# Side-chain replacements in a minibinder against a Paenibacillus ABM domain-containing protein

The binder covers a surface of the Paenibacillus ABM domain-containing protein made mostly of β-strands, with hydrophobic side chains in the middle and charged ones around the rim. The 68-residue starting design lays its first two helices across it. All structures and binding effects described here are computational predictions, not measurements.

Target sequence: MFVKMYIYHVNLTRIAEYEKIMERADKLYKRYVNYELFYMESEEDPGKFIEVQTYASEELYEIGHKLINKDPEFMDLYQSFEAVLAPHNKEIHEETLRDH

Starting binder sequence: MISKEQLLRAVKLLIDRIEDNGDDDDDGDPLIEALKLLMAYIEKRFGDDDELFKEYAELLNEILRKRR

The predicted pose of the binder on its target:
């Protein structure tokens, strides 16, 4: 199993918009790759989210994302995602976890 | 929809990554924060009676104890 994990802060007034963006992103990704998306808000730090994406392999992740990156909708989704991040902390922490 | 089994596998990978990093971790390690959040979510949604969940909860408690 290959896992991409992201940690970031969403603007507290735009969480509903964030959830719609994630729904659109999930539909886009599933056109190109078999993966599962999970995300959750921290109870101790409101607005902080952890996003987890699981893939059967790193190869499937790489092939799928080459196609996703060419889809014009992906850039629109990414710009929308950046716009809902907390205005004073737009940092996205990324981790990659591999099962061997 | 991600399954309990997929979440528990992600938890295992996260624990392995934290243990591989050893003791070069300072305060605010995002991997430990992610592990705590995943475990809390699994417990809330699926309960705490799964044997793997119990094993990983013990490992998390050991990780937190070593960091004090």
């Amino acid at each position: 199993m290959f896992v991409k994990m992201y940690i970031y802060h969403v603007n507290l007034t735009r969480i509903a918009e964030y959830e719609k963006i994630m729904e659109r992103a999930d539909k886009l990704y599933k056109r190109y790759v078999n993966y599962e998306l999970f995300y959750m808000e921290s109870e101790e730090d409101p607005g902080k989210f952890i996003e987890v994406q699981t893939y059967a392999s790193e190869e499937l992740y790489e092939i799928g994302h080459k196609l996703i990156n060419k889809d014009p909708e992906f850039m629109d989704l990414y710009q929308s995602f950046e716009a809902v991040l907390a205005p004073h902390n737009k940092e996205i922490h990324e981790e990659t976890l591999r099962d061997h | 929809m991600i399954s309990k089994e997929q979440l528990l596998r992600a938890v295992k990978l996260l624990i392995d990554r934290i243990e591989d990093n050893g003791d070069d971790d300072d305060d605010g390690d995002p991997l430990i924060e992610a592990l705590k959040l995943l475990m809390a979510y699994i417990e809330k949604r699926f309960g705490d009676d799964d044997e793997l969940f119990k094993e990983y909860a013990e490992l998390l408690n050991e990780i937190l104890r070593k960091r004090r």

Each design is built on, and compared with, the best one so far, called the parent. Replacements are always in the binder.

## Design 1: L38->Y

Binder L38, in helix 2, packs against target F38 and M40. The predicted effect of L38->Y is to weaken binding. The tyrosine touches target F38 and V52 and hydrogen-bonds to T54, but it leaves M40 and the pose shifts. The ring may be too large for the original fit. Leucine stays.

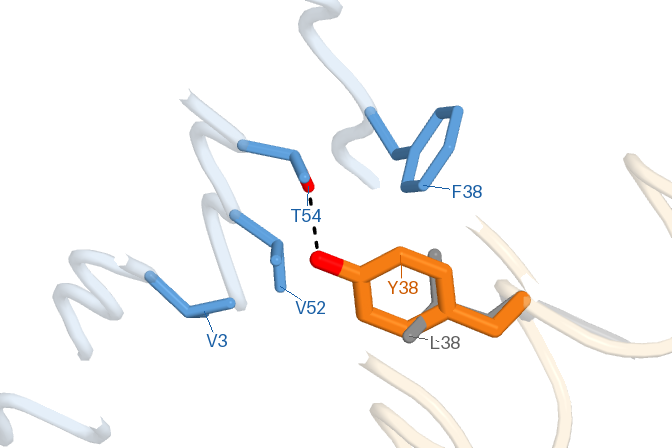
L38->Y near target V3, F38, V52 and T54, with the parent laid onto the new pose (old side chain gray, new orange, target residues blue). These views use one predicted model apiece and draw its polar contacts as dashes; the text follows the consensus of the predictions, so the two can differ.

## Design 2: I2->F/R9->V/L13->F

In helix 1, I2 touches target E36 and F38, R9 touches target M1 and pairs with D99, and L13 lies against target L97, R98 and D99. Swap in these replacements and the modelled binder ends up far weaker. No reliable pose emerges. Added bulk and the lost charge are both plausible causes, and the set is dropped.

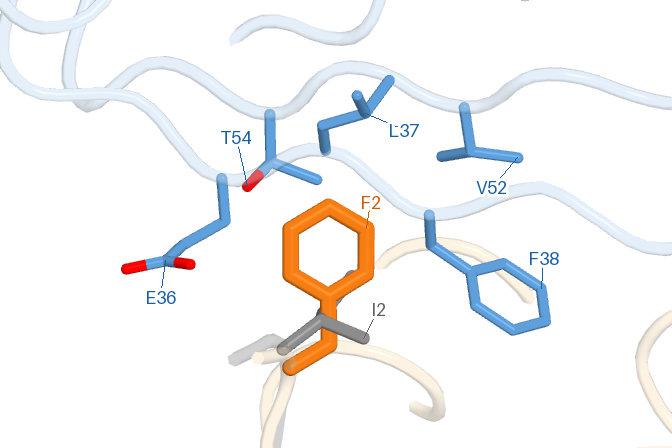
I2->F, laid onto the parent's pose, near target E36, L37, F38, V52 and T54.

## Design 3: R17->P/L38->F/Y41->T

Binder R17 forms a salt bridge with target E95, hydrogen-bonds to the T96 backbone and rests on L97. Binder L38 and Y41 both cover target F38 and M40. This variant is expected to lose much of its affinity. It cannot be placed with confidence and is discarded. Proline may disrupt helix 1, although the other replacements could also contribute.

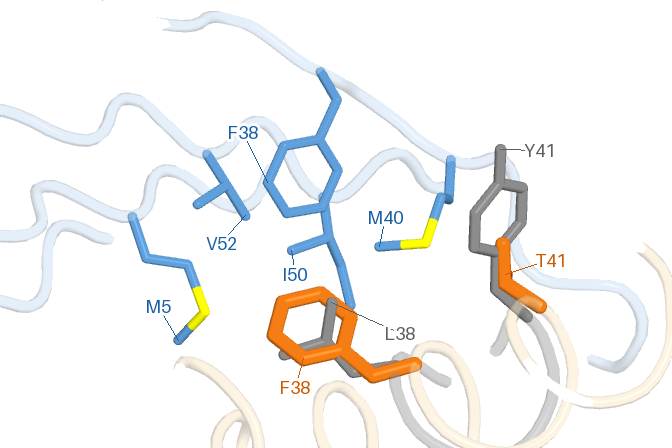
L38->F and Y41->T near target M5, F38, M40, I50 and V52.

## Design 4: I2->L/L7->N/A10->M

Binder I2 contacts target E36 and F38, L7 rests on target F38, and A10 only grazes target M1 and L97. With these replacements in place, predicted binding is about the same as the parent's. Binder L2 touches target E36 and T54, N7 nearly loses F38, and M10 reaches target V3, F38, V52 and T54. Methionine may supply the packing that asparagine gives up. The parent is retained.

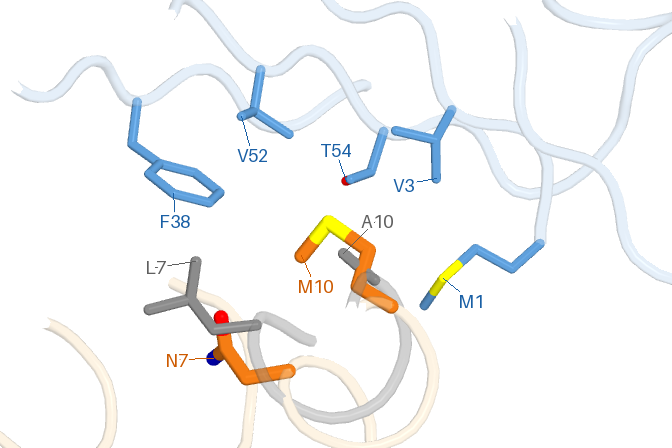
A10->M and L7->N near target M1, V3, F38, V52 and T54.

## Design 5: E33->Y

Binder E33, in helix 2, forms a salt bridge with target K48. Once E33->Y is introduced, the binder is predicted to become much weaker. No dependable pose is found. Tyrosine removes the charge that complements the lysine and puts a bulky ring at a polar rim, either of which could matter. Glutamate stays.

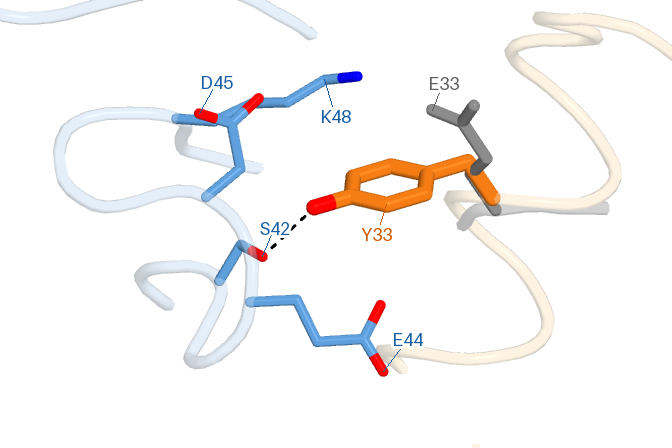
E33->Y near target S42, E44, D45 and K48.

## Design 6: P30->R

Binder P30, early in helix 2, sits against target H93. What P30->R does to computed binding is weaken it. Arginine still touches H93, so the contacts do not explain the loss, though a long, charged side chain may suit this spot less than a compact nonpolar one. It is not kept.

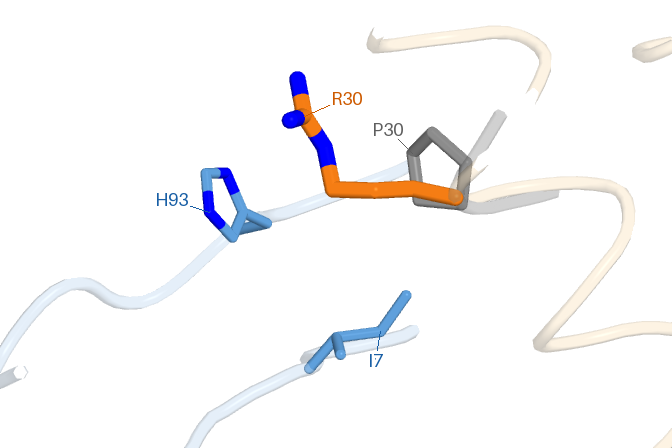
P30->R near target I7 and H93.

## Design 7: S3->R

Binder S3, at the start of helix 1, has no lasting contact with the target. Swap in S3->R and the binder ends up stronger in the prediction. Arginine forms a salt bridge with target E36, hydrogen-bonds to the L37 backbone and packs against F38. Its reach and charge apparently outweigh the contacts that binder M1 and I2 lose in the same area. This design becomes the parent.

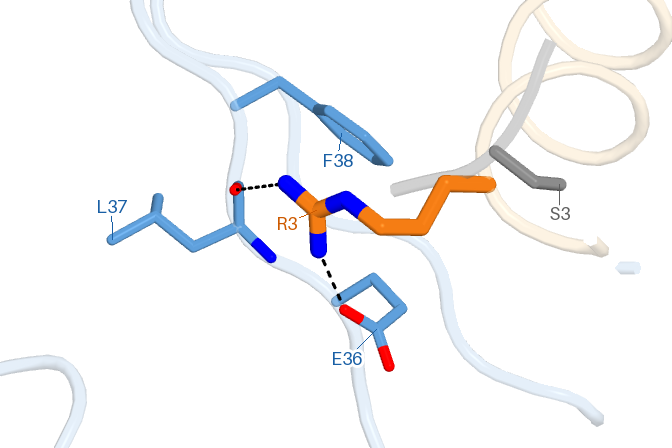
S3->R near target E36, L37 and F38.

## Design 8: R17->K/D20->E/D27->R

Binder R17 engages target E95, T96 and L97, while D20 and D27 make no steady contact. The variant is predicted to keep roughly the parent's affinity. Lysine preserves the E95 salt bridge and L97 packing without the T96 hydrogen bond, and the other new residues remain unengaged. A long cation at 17 seems sufficient in this combination. The parent is unchanged.

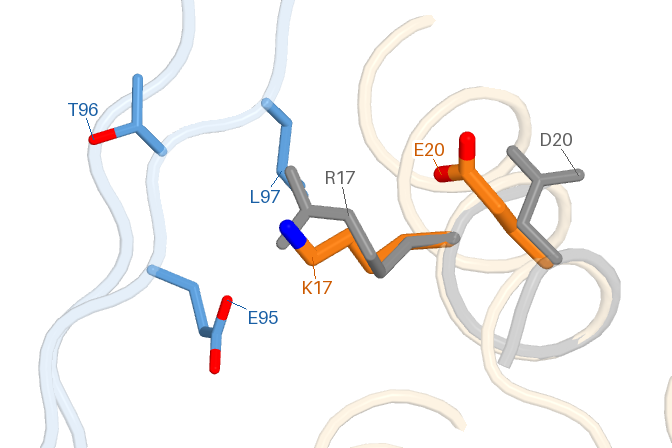
R17->K and D20->E near target E95, T96 and L97.

## Design 9: L7->W

Binder L7, in helix 1, rests on target F38. With L7->W in place, modelled binding is far weaker than the parent's. Tryptophan touches target E36, L37, F38, V52 and T54, but binder R3 loses its backbone hydrogen bond and F38 packing, and binder A10 leaves target V3. The ring probably wins its contacts by displacing its neighbors. It is dropped.

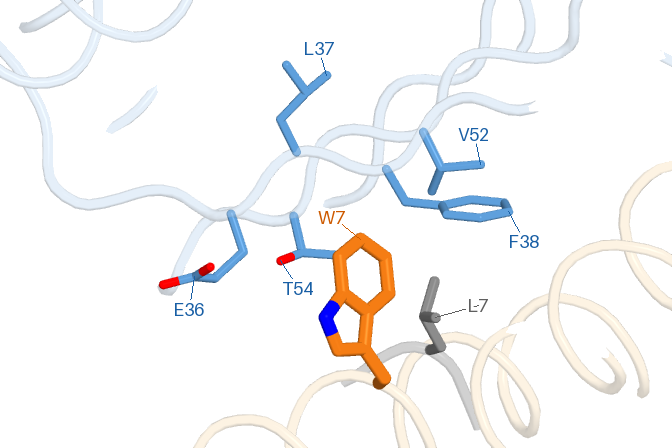
L7->W near target E36, L37, F38, V52 and T54.

## Design 10: R17->I

Binder R17 combines polar bonds to target E95 and T96 with packing on L97. Once R17->I is introduced, the binder becomes much weaker by prediction. Isoleucine keeps only the L97 contact. Since the lysine variant held up without the hydrogen bond, the missing salt bridge is the likelier cause. Arginine stays.

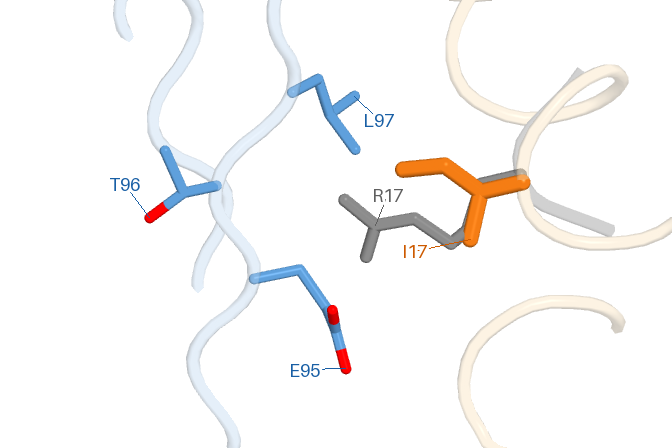
R17->I near target E95, T96 and L97.

## Design 11: K36->Y

Binder K36, in helix 2, only brushes target E44. The computed effect of K36->Y is to weaken binding. Tyrosine finds no steady partner, and binder L37 loses contact with target E41. The contacts explain little, but lysine may offer a loose attraction to this acidic loop. It is retained.

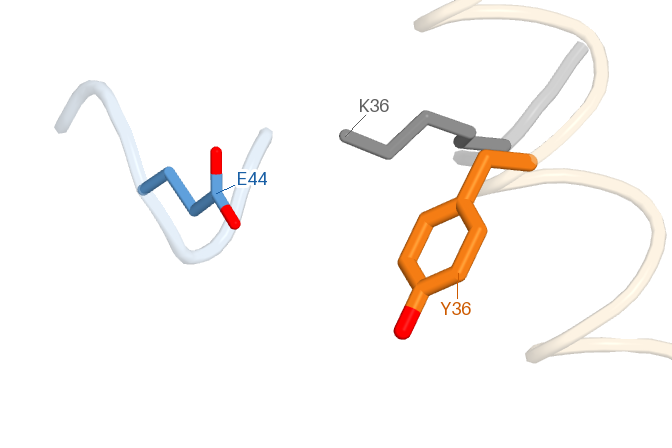
K36->Y near target E44.

## Design 12: R9->E/L14->I/D20->E

Binder R9 touches target M1 and pairs with D99, L14 packs against target M5 and L97, and D20 is unengaged. Swap in this set and the binder is expected to end up far weaker. Binder E9 keeps target M1 but loses the salt bridge, I14 keeps only L97, and E20 grazes target H100. Charge reversal near D99 and lost M5 packing are both plausible causes. None is carried forward.

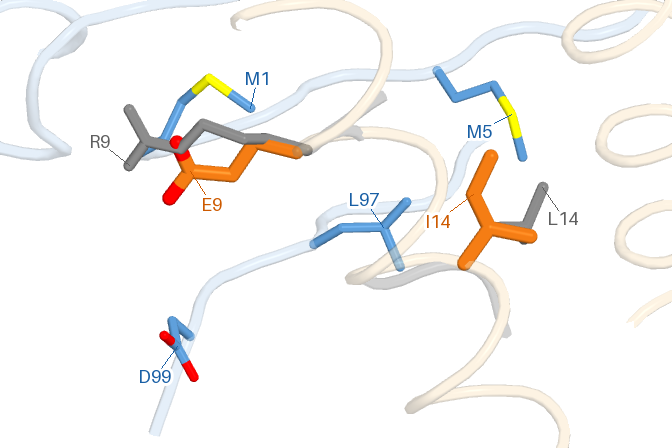
L14->I and R9->E near target M1, M5, L97 and D99.

## Design 13: L7->F

Binder L7 lies against target F38, close to R3 on the same helix. The L7->F variant is predicted to lose a great deal of affinity. Phenylalanine still touches F38, but, as with tryptophan, binder R3 loses its hydrogen bond and packing and binder A10 leaves target V3. The repetition suggests too little room for a ring. Leucine stays.

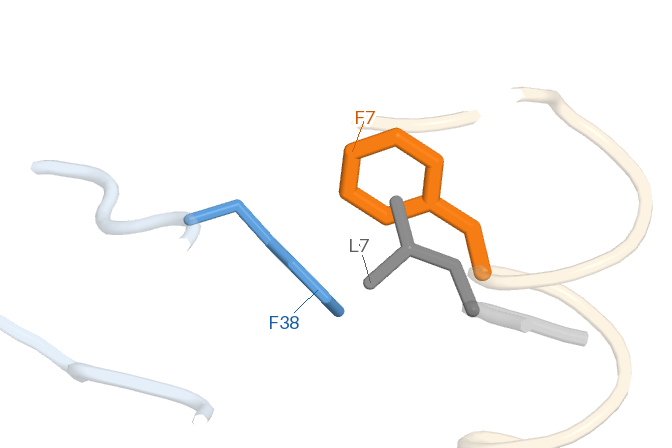
L7->F near target F38.

## Design 14: L38->I

In the current parent, binder L38 packs against target M40. With L38->I in place, predicted binding is stronger than the parent's. Isoleucine keeps M40 and binder L7 gains target V52, although binder A34 leaves target I50 and binder K44 loses its salt bridge to target E43. Different branching at the same size may seat the helices better. This design becomes the parent.

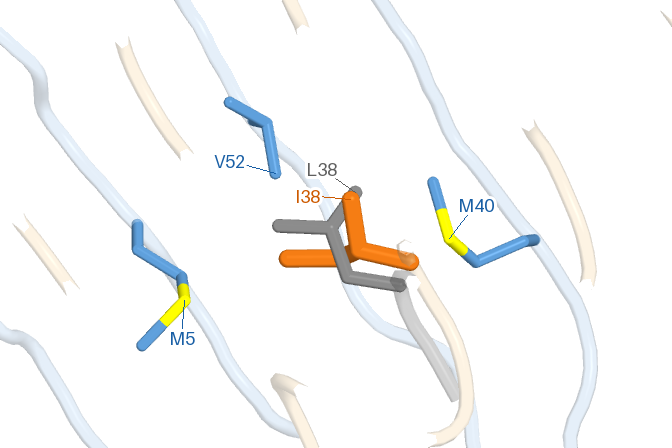
L38->I near target M5, M40 and V52.

## Design 15: M1->N/P30->V/L37->M

Binder M1 now has no steady contact, P30 only grazes target I7, and L37 touches target S42 and I50. Once these replacements are introduced, the modelled binder becomes tighter. Binder N1 remains unengaged, V30 packs against target H93, and M37 adds target M40 to the leucine's partners. Fuller packing along helix 2 is a likely reason, though no replacement can be credited alone. All three pass into the new parent.

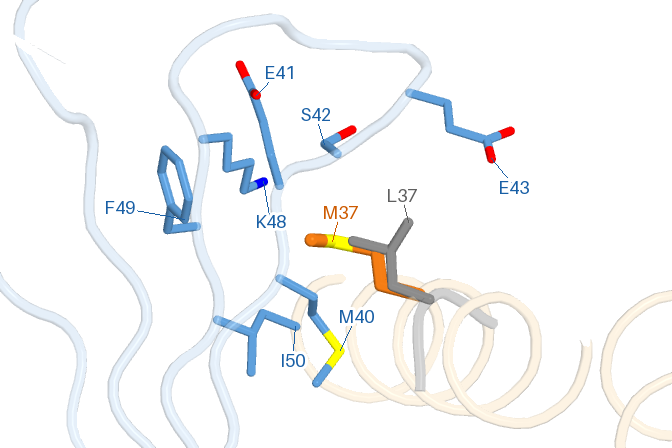
L37->M near target M40, E41, S42, E43, K48, F49 and I50.

## Design 16: L31->A

Binder L31, in helix 2, packs against target E95. What L31->A does to predicted binding is weaken it. Alanine makes no steady contact, while binder L7 leaves target V52 and binder A34 leaves target M5. Leucine's bulk seems to support packing beyond its own site, and it is kept.

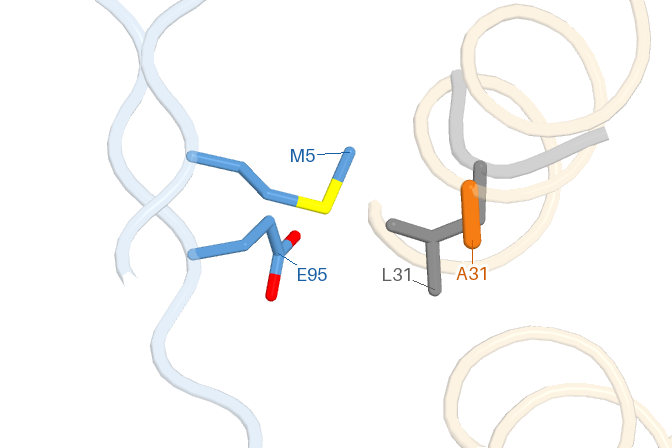
L31->A near target M5 and E95.

## Design 17: L7->F/A10->Q/E33->R

Binder L7 touches target F38 and V52, A10 touches target V3, and E33 pairs with target K48. Swap in these replacements and the computed binder ends up much weaker. No trustworthy pose results. L7->F was already costly alone, and arginine facing K48 may add repulsion; the glutamine's role is unresolved. The set is discarded.

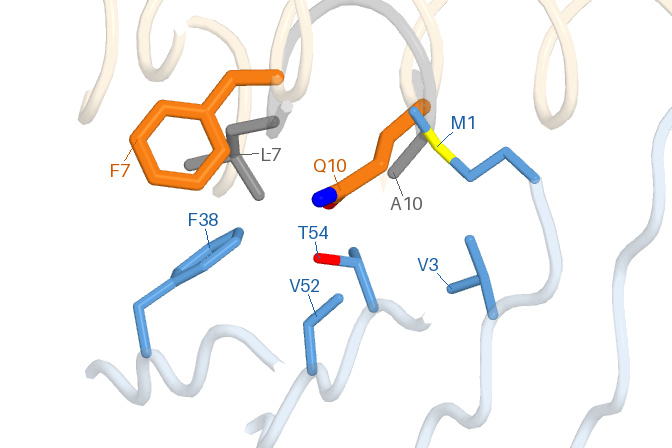
A10->Q and L7->F near target M1, V3, F38, V52 and T54.

## Design 18: D27->R

Binder D27, in helix 2, has no lasting target contact. The D27->R variant is expected to keep about the parent's affinity. Arginine forms a salt bridge with target E95, which perhaps adds little because binder R17 already pairs with that carboxylate. It is not adopted.

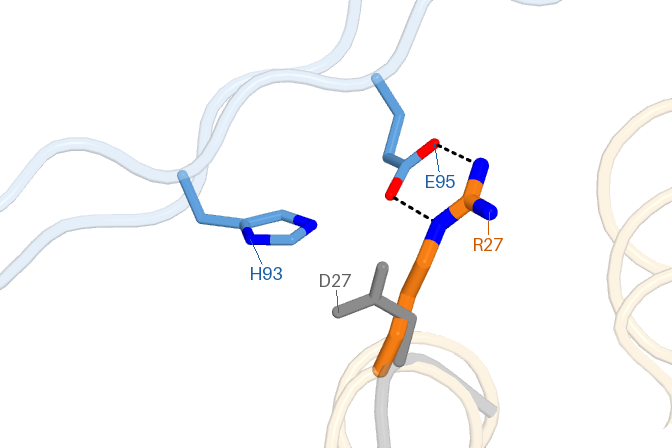
D27->R near target H93 and E95.

## Design 19: A57->K

Binder A57, in helix 3, makes no steady contact with the target. With A57->K in place, modelled binding is about the same as the parent's. Lysine is likewise unengaged, presumably because the position lies away from the interface. The parent stands.

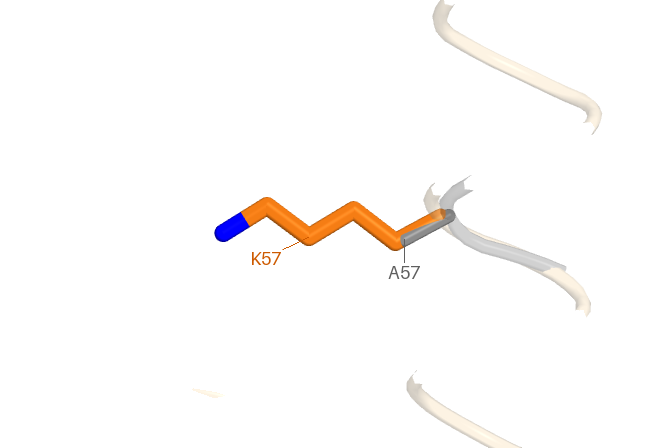
A57->K, with no target residue close enough to be drawn.

## The resulting binder and its interface

The best overall is design 15, which carries M1->N/S3->R/P30->V/L37->M/L38->I. It is predicted to bind far more strongly than the starting design, with a confidently modelled interface.

Final binder sequence: NIRKEQLLRAVKLLIDRIEDNGDDDDDGDVLIEALKMIMAYIEKRFGDDDELFKEYAELLNEILRKRR

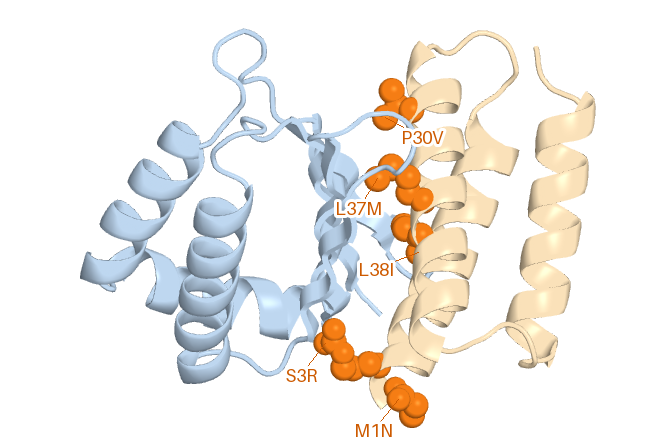
The final complex, with the target pale blue, the binder pale orange and side chains that differ from the start as orange spheres.

The predictions favor a closely fitted, mostly aliphatic center. Binder L7 and I38 cover target F38, M40 and V52, while binder L13 and L14 cover target L97, with L14 also reaching M5. Binder V30, L31, M37 and Y41 extend the packing over target H93, E95, I50 and M40.

At the rim, the predictions favor complementary charges: arginine at binder position 3 for target E36 and the neighboring backbone, a long cation at 17 for target E95, and glutamate at 33 for target K48. Lysine at binder position 36, near the acidic loop, is preferred to tyrosine.

They disfavor aromatic rings at binder position 7, tyrosine at 33 or 38, arginine at 30, isoleucine at 17 and truncation of L31. Extra contacts are not enough in themselves: the favored side chains add interactions while leaving the overall fit intact.